Researcher: The target is the capsular polysaccharide assembling protein CapF C-terminal domain-containing protein from Candidatus Magasanikbacteria.

Target sequence: MSQRIHGQGQFIDIFDFKPDKSKPGRTLETAKIGDVYMSRLVIDPGITTGNYFHKKTRKMFYAGGGEILAAFEHVKTKQRKEMKLEYAKQAIHVPPHVAIATKNIGYNQAILIFFSDRPIRDEEDTFPYHVL

Starting minibinder: MSREEIEEEIEELKAKIKVIEKFKRAIEKYGSSDNRDLQIFYKLLIPSYKSAVERLREAEEELAQ

Structure prediction before any mutation:
């Protein structure tokens, strides 16, 4: 988050996205916006990413481009859904204990845009769970 | 649906509504009309927000019977 000093007449807000390229085939960029986080996830063709759930973090996301297969499984009830995402058609809420995985099934890079109440790669609240 | 299951759904709906309101407030406070991604996200939050609020009202009515 950019530094903002109380009482000064700052007329714009600048939010820097910090890249995380720790996983091959995808780039995650995250910015803190006030007390929430916005993340941009870029996925190369054929790559599956995700395969985790959170115990505390809530996130919402939409498809910003490309052809994406999303899969969700509730880790307790085992309820499962798979769907193809369409550009900006709907925002999907992913609550705690719902595992998600996304696969780029197209020929071009795919993009997901997330809002979350915690960083979506917080190691202390990210638990592996195979979905795809 | 059992009474216990309805109570659990109500708690989850309230949590969902609370986090959506948090996202809406952040976009309203820091968003710009020129930021395409934030404008798209804001517009997409509305159906999910309205659906959650409507279901919450229905679930609370079911519990009150």
């Amino acid at each position: 988050m950019s530094q903002r000093i109380h009482g000064q007449g700052q007329f714009i807000d600048i939010f820097d996205f910090k890249p995380d390229k720790s996983k091959p085939g995808r780039t995650l960029e995250t910015a803190k916006i006030g007390d929430v986080y916005m993340s941009r996830l870029v996925i190369d063709p054929g790559i599956t990413t995700g395969n985790y759930f959170h115990k505390k973090t809530r996130k919402m996301f939409y498809a910003g481009g490309g052809e994406i297969l999303a899969a969700f499984e509730h880790v307790k009830t085992k309820q499962r859904k798979e769907m193809k995402l369409e550009y900006a058609k709907q925002a999907i809420h992913v609550p705690p204990h719902v595992a998600i995985a996304t696969k780029n099934i197209g020929y071009n890079q795919a993009i997901l845009i997330f809002f979350s109440d915690r960083p979506i790669r917080d190691e202390e609240d990210t638990f592996p769970y195979h979905v795809l | 649906m059992s009474r216990e299951e309805i109570e659990e759904e109500i708690e989850e709906l309230k949590a969902k509504i609370k986090v959506i309101e948090k996202f809406k407030r952040a976009i309203e406070k820091y968003g710009s009309s020129d930021n395409r991604d934030l404008q798209i996200f804001y517009k997409l939050l509305i159906p999910s927000y309205k659906s959650a609020v409507e279901r919450l009202r229905e679930a609370e009515e079911e519990l009150a019977q």

Modeller: Every structure and binding outcome here comes from computation, not experimental measurement.

Researcher: How would binding shift if the binder took on K16R in helix 1?

Modeller: It would probably not shift, so lysine stays. Both side chains rest against target H93. Arginine adds a hydrogen bond to it, but binder K22 loses touch with target D35 and V36, which may cancel the gain.

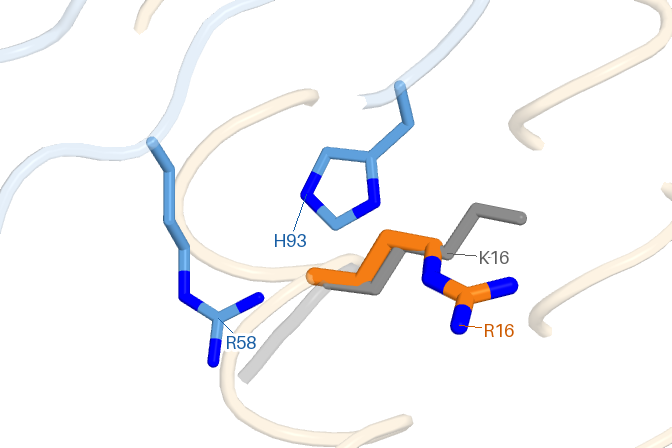
K16R, with the old side chain gray, the new one orange and target R58 and H93 blue. The close-ups each come from a single predicted structure, whose polar contacts are dashed; the discussion ignores those that don't recur across predictions.

Researcher: Would you expect L38A, in helix 2, to help engage the target?

Modeller: No, it should hinder engagement severely. Leucine lies against target M38 and F115, whereas the alanine candidate has no reliable bound arrangement. A methyl group is probably too short to reach that nonpolar surface.

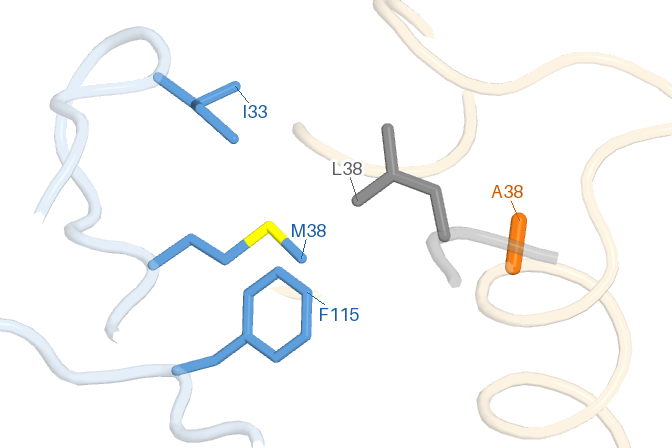
L38A beside target I33, M38 and F115.

Researcher: Is S48L, in helix 2, bad news for binding?

Modeller: No, predicted binding rises, and this becomes the current lead. Serine only grazes target M60, while leucine settles against it, although binder L45 loses its own contact there. A larger hydrophobic group plausibly covers the methionine better.

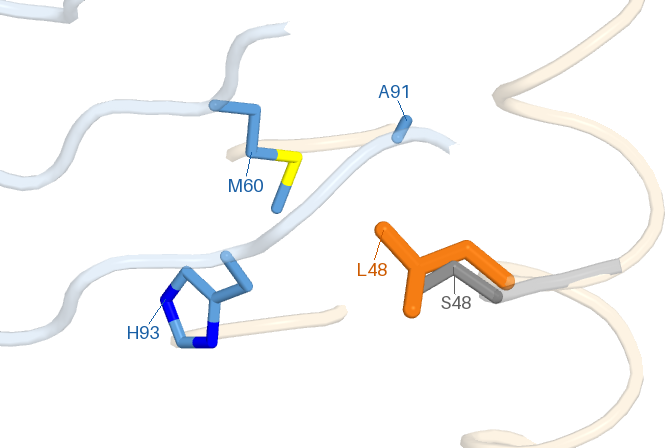
S48L beside target M60, A91 and H93.

Researcher: What happens to affinity with L44M in helix 2?

Modeller: Predicted affinity falls sharply. Leucine nestles among target Y62, A88, Q90 and A91, and with methionine the binder cannot be placed confidently. Both are hydrophobic, so leucine's branched shape may be what matters.

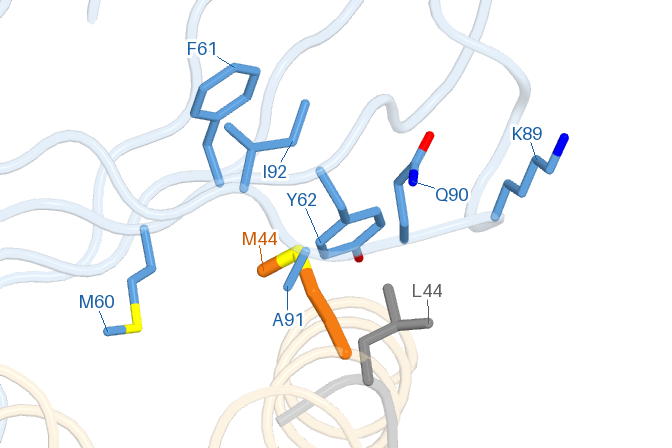
L44M laid onto the earlier design's pose, near target Y62, Q90 and A91.

Researcher: How would binding shift with Y30I in helix 1?

Modeller: It would likely weaken greatly. Tyrosine spreads across target D13, F15, I33 and G34, but isoleucine leaves the binding position uncertain. A shorter, branched side chain probably cannot span the same patch.

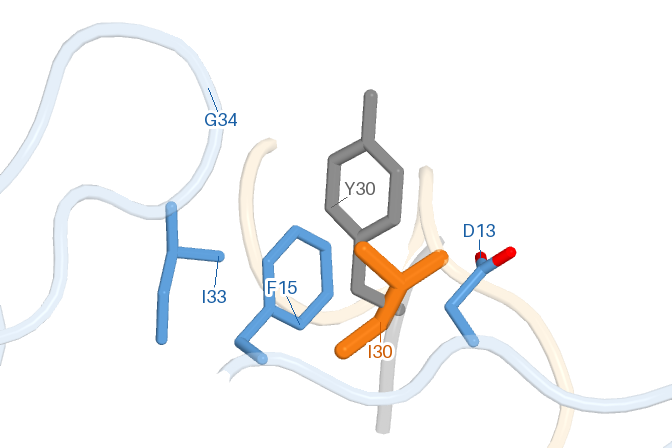
Y30I beside target D13, F15, I33 and G34.

Researcher: Would you expect L44Y to help?

Modeller: No, it should hinder binding badly. No convincing complex emerges, perhaps because the aromatic ring is too bulky for leucine's place among target Y62, A88, Q90 and A91.

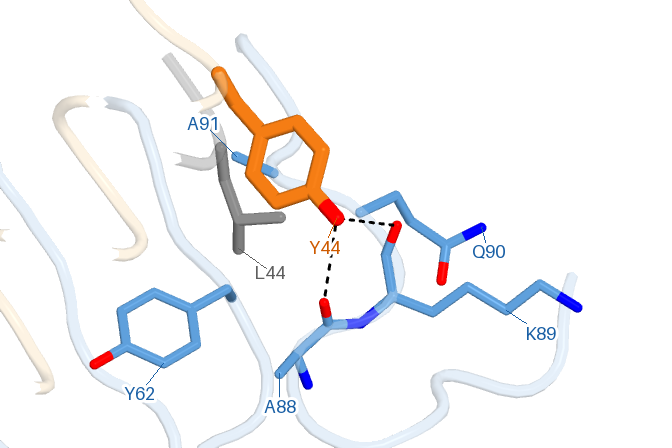
L44Y beside target Y62, A88, Q90 and A91.

Researcher: Is F41M, in helix 2, bad news?

Modeller: No, modelled binding improves, and the replacement joins S48L in the current lead. Phenylalanine touches target M60, Y62, I113, F114 and F115. Methionine keeps Y62 and F115 and adds target F61, while binder A26 now meets target V36. Its flexibility may let the helices seat better.

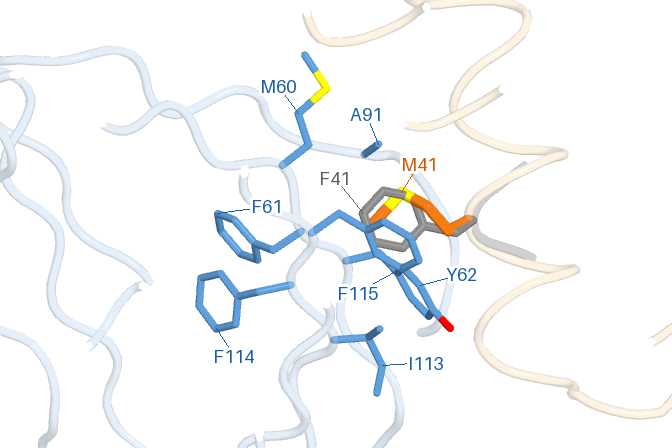
F41M beside target M60, F61, Y62 and F115.

Researcher: What happens to affinity when V19T enters helix 1?

Modeller: Computed affinity rises, and threonine is carried forward. Valine contacts target R58 and D117, whereas threonine contacts R58 and M60. It is similar in size but carries a hydroxyl, which may suit this border between charged and nonpolar surface.

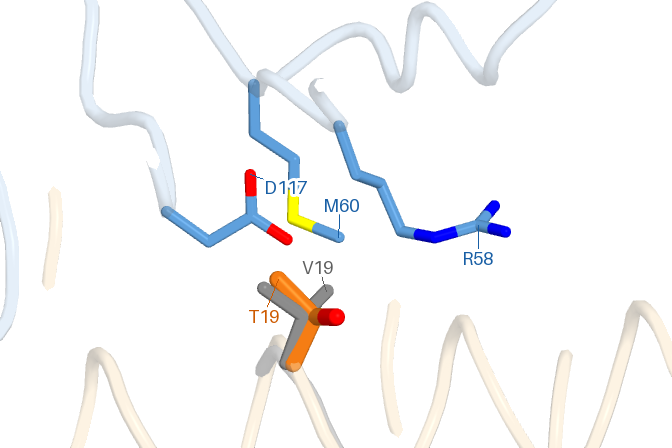
V19T beside target R58, M60 and D117.

Researcher: How would binding respond to Y30F?

Modeller: It would likely weaken, so tyrosine stays. The ring still meets target I33 and G34 but loses F15, and a new hydrogen bond from binder D37 to target Y62 does not compensate. Given isoleucine's larger penalty, both ring and hydroxyl seem useful.

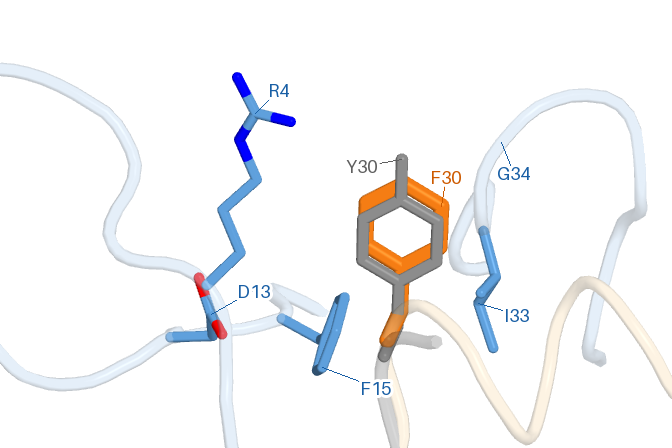
Y30F beside target F15, I33 and G34.

Researcher: Would you expect T19L to help engagement?

Modeller: No, it should hinder it greatly. Leucine retains target R58 and M60 and adds D117, while binder A15, D37 and M41 also gain contacts. Those gains do not explain the result, though a larger nonpolar group may sit poorly beside the charges.

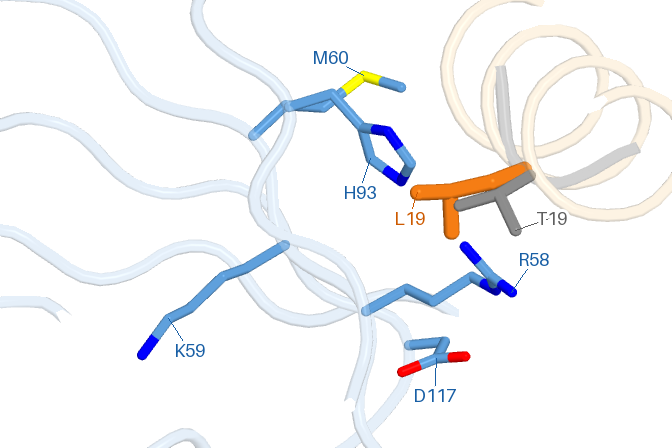
T19L beside target R58, M60 and D117.

Researcher: Is F23T, in helix 1, bad news?

Modeller: Yes, predicted binding suffers. Phenylalanine covers target V36, M60, F115 and S116, and threonine keeps only M60 and F115. Binder T19 and I20 also leave target M60, although binder D37 and M41 gain contacts. The large ring probably anchors this hydrophobic patch.

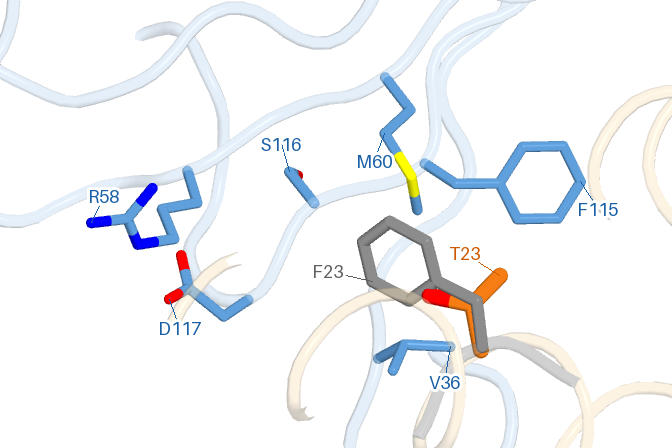
F23T beside target V36, M60, F115 and S116.

Researcher: What happens to affinity with L44S?

Modeller: It is predicted to drop steeply, with no dependable placement of the binder. Small, polar serine probably leaves empty the space leucine fills against target Y62, A88, Q90 and A91.

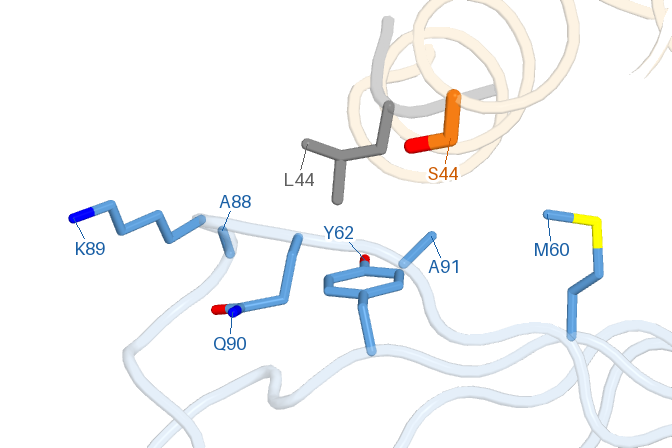
L44S beside target Y62, A88, Q90 and A91.

Researcher: How would L44Y shift binding now that the current lead carries F41M and V19T?

Modeller: It would likely weaken greatly again. Leucine still sits against target Y62, A88, Q90 and A91, and tyrosine still yields no trustworthy complex. The intervening replacements apparently make no room for a ring.

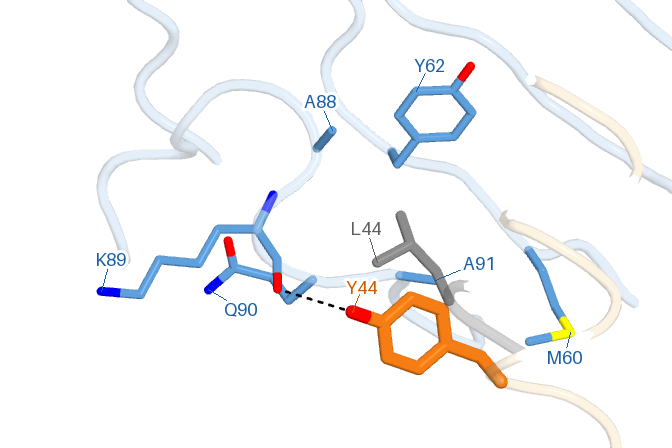
L44Y beside target M60, Y62, A88 and A91.

Researcher: Would you expect L38Q to help?

Modeller: Yes, it should, and this candidate becomes the current lead. Glutamine keeps target M38 and trades F115 for I33, while binder Y30 loses target F15. Taken with the alanine result, this suggests that reach matters more here than a purely hydrophobic side chain.

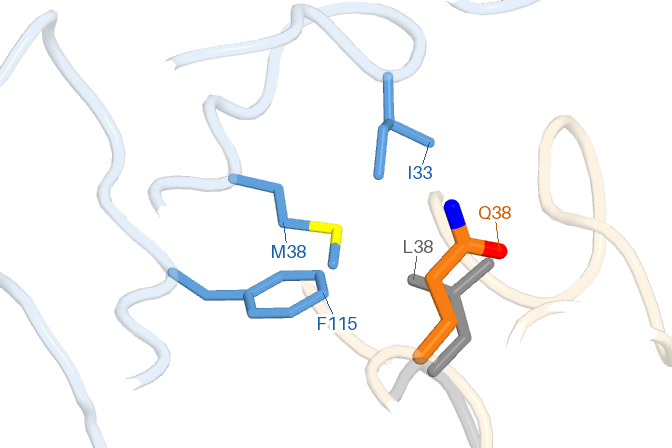
L38Q beside target I33, M38 and F115.

Researcher: Is K22R, in helix 1, bad news?

Modeller: No, the prediction is neutral, and lysine stays. Either residue touches target D35 and V36 and forms a salt bridge with D35. Arginine adds a hydrogen bond to that aspartate's backbone, but the shared positive charge may already do the useful work.

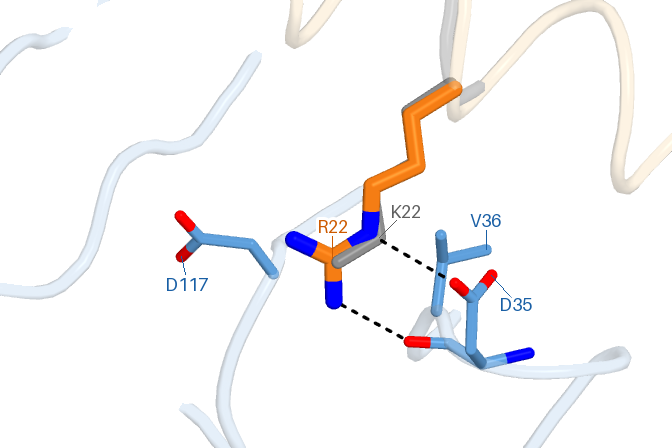
K22R beside target D35, V36 and D117.

Researcher: What happens to affinity when L44E is introduced?

Modeller: Modelled affinity falls heavily, and the binder's position becomes uncertain. Putting a carboxylate in leucine's place against target Y62, A88, Q90 and A91 would probably strip water from a charge without offering it a partner.

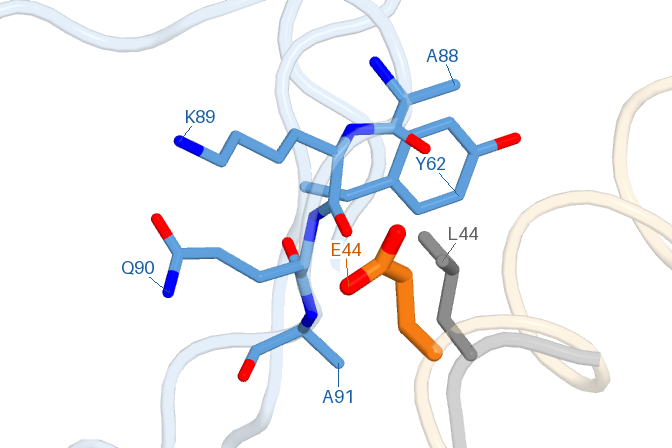
L44E laid onto the earlier design's pose, near target Y62, A88 and A91.

Researcher: How would binding shift with R36Y in helix 2?

Modeller: It would probably hold steady, so the current lead keeps arginine. Its hydrogen bond to target Y87 gives way to a glancing contact between tyrosine and target Y62, suggesting that the bond contributes little.

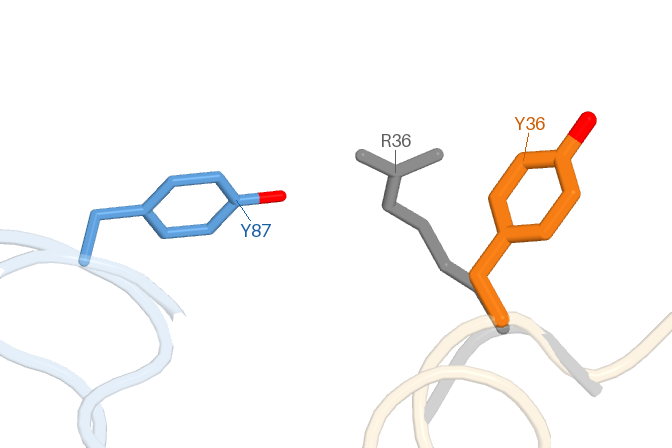
R36Y beside target Y87.

Researcher: Would you expect K16E to help?

Modeller: No, it should hinder binding severely. Lysine leans on target H93, while glutamate gives no credible bound structure. Since arginine is tolerated, the charge reversal is a likely cause, though that contact alone does not explain it.

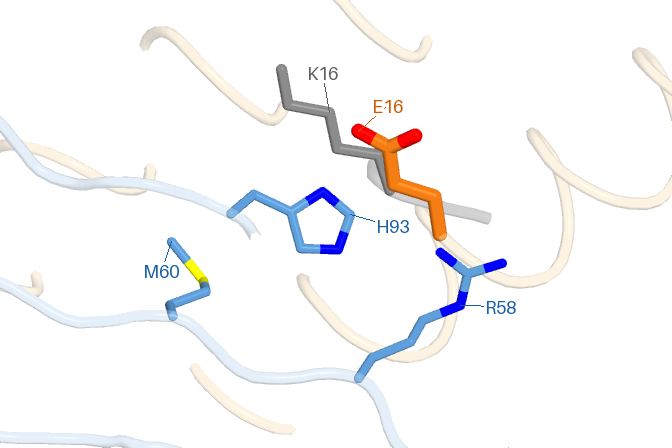
K16E beside target R58, M60 and H93.

Researcher: Is K16Y bad news?

Modeller: Yes, expected binding suffers, though less than with glutamate. Tyrosine keeps target H93 and reaches M60. Binder M41 and L45 also gain that methionine and binder Y30 regains target F15, but binder T19 and L48 lose target M60. The ring may displace better packing, and the lost charge may matter too.

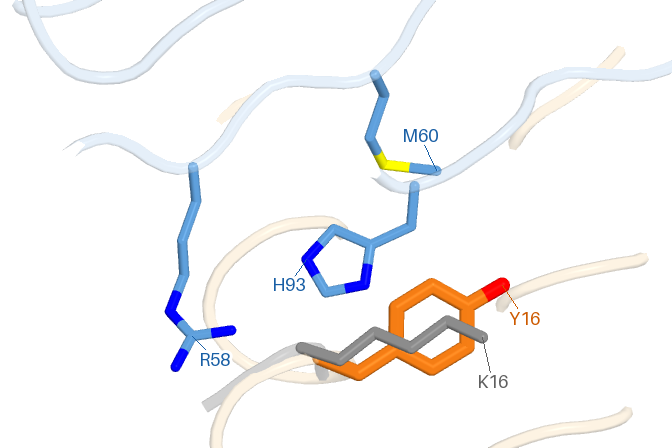
K16Y beside target R58, M60 and H93.

Researcher: Which design comes out best overall?

Modeller: The one carrying S48L, F41M, V19T and L38Q. Its interface is confidently modelled, and it is predicted to bind far better than the start.

Final sequence: MSREEIEEEIEELKAKIKTIEKFKRAIEKYGSSDNRDQQIMYKLLIPLYKSAVERLREAEEELAQ

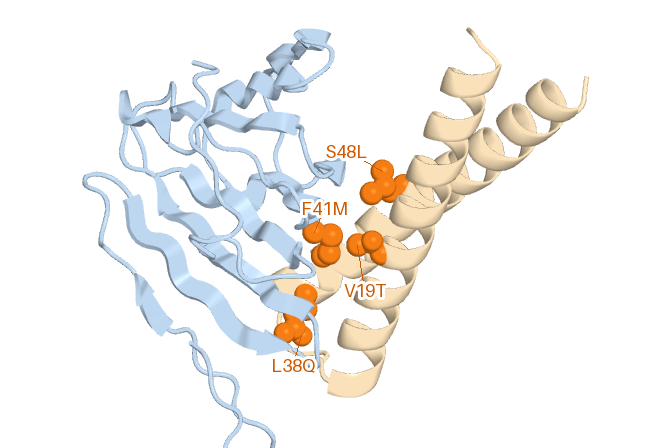
The final complex, with the target pale blue, the binder pale orange and side chains that differ from the start as orange spheres.

Researcher: What does this target want from a binder?

Modeller: The predictions favor nonpolar cover over the target's strands around V36, M60, Y62 and F115, supplied by binder I20, F23, A26, I27, I40, M41 and L48. Among these, they prefer a large ring at 23, flexible methionine at 41 and leucine over serine at 48. Binder 44 looks especially selective for leucine, and 30 does best with tyrosine.

Around that core, they favor small, polar threonine at binder 19, glutamine's reach at 38 and a positive side chain at 16. Lysine and arginine serve alike at binder 22, opposite target D35, and binder 36 seems tolerant. Binder E12 and D37 form modelled salt bridges with target R58 and R40, respectively, though no replacement tests them.

They argue against methionine, tyrosine, serine or glutamate at binder 44, smaller side chains at 23 or 30, alanine at 38, leucine at 19, and glutamate or tyrosine at 16. Fit appears to matter more than simply adding contacts.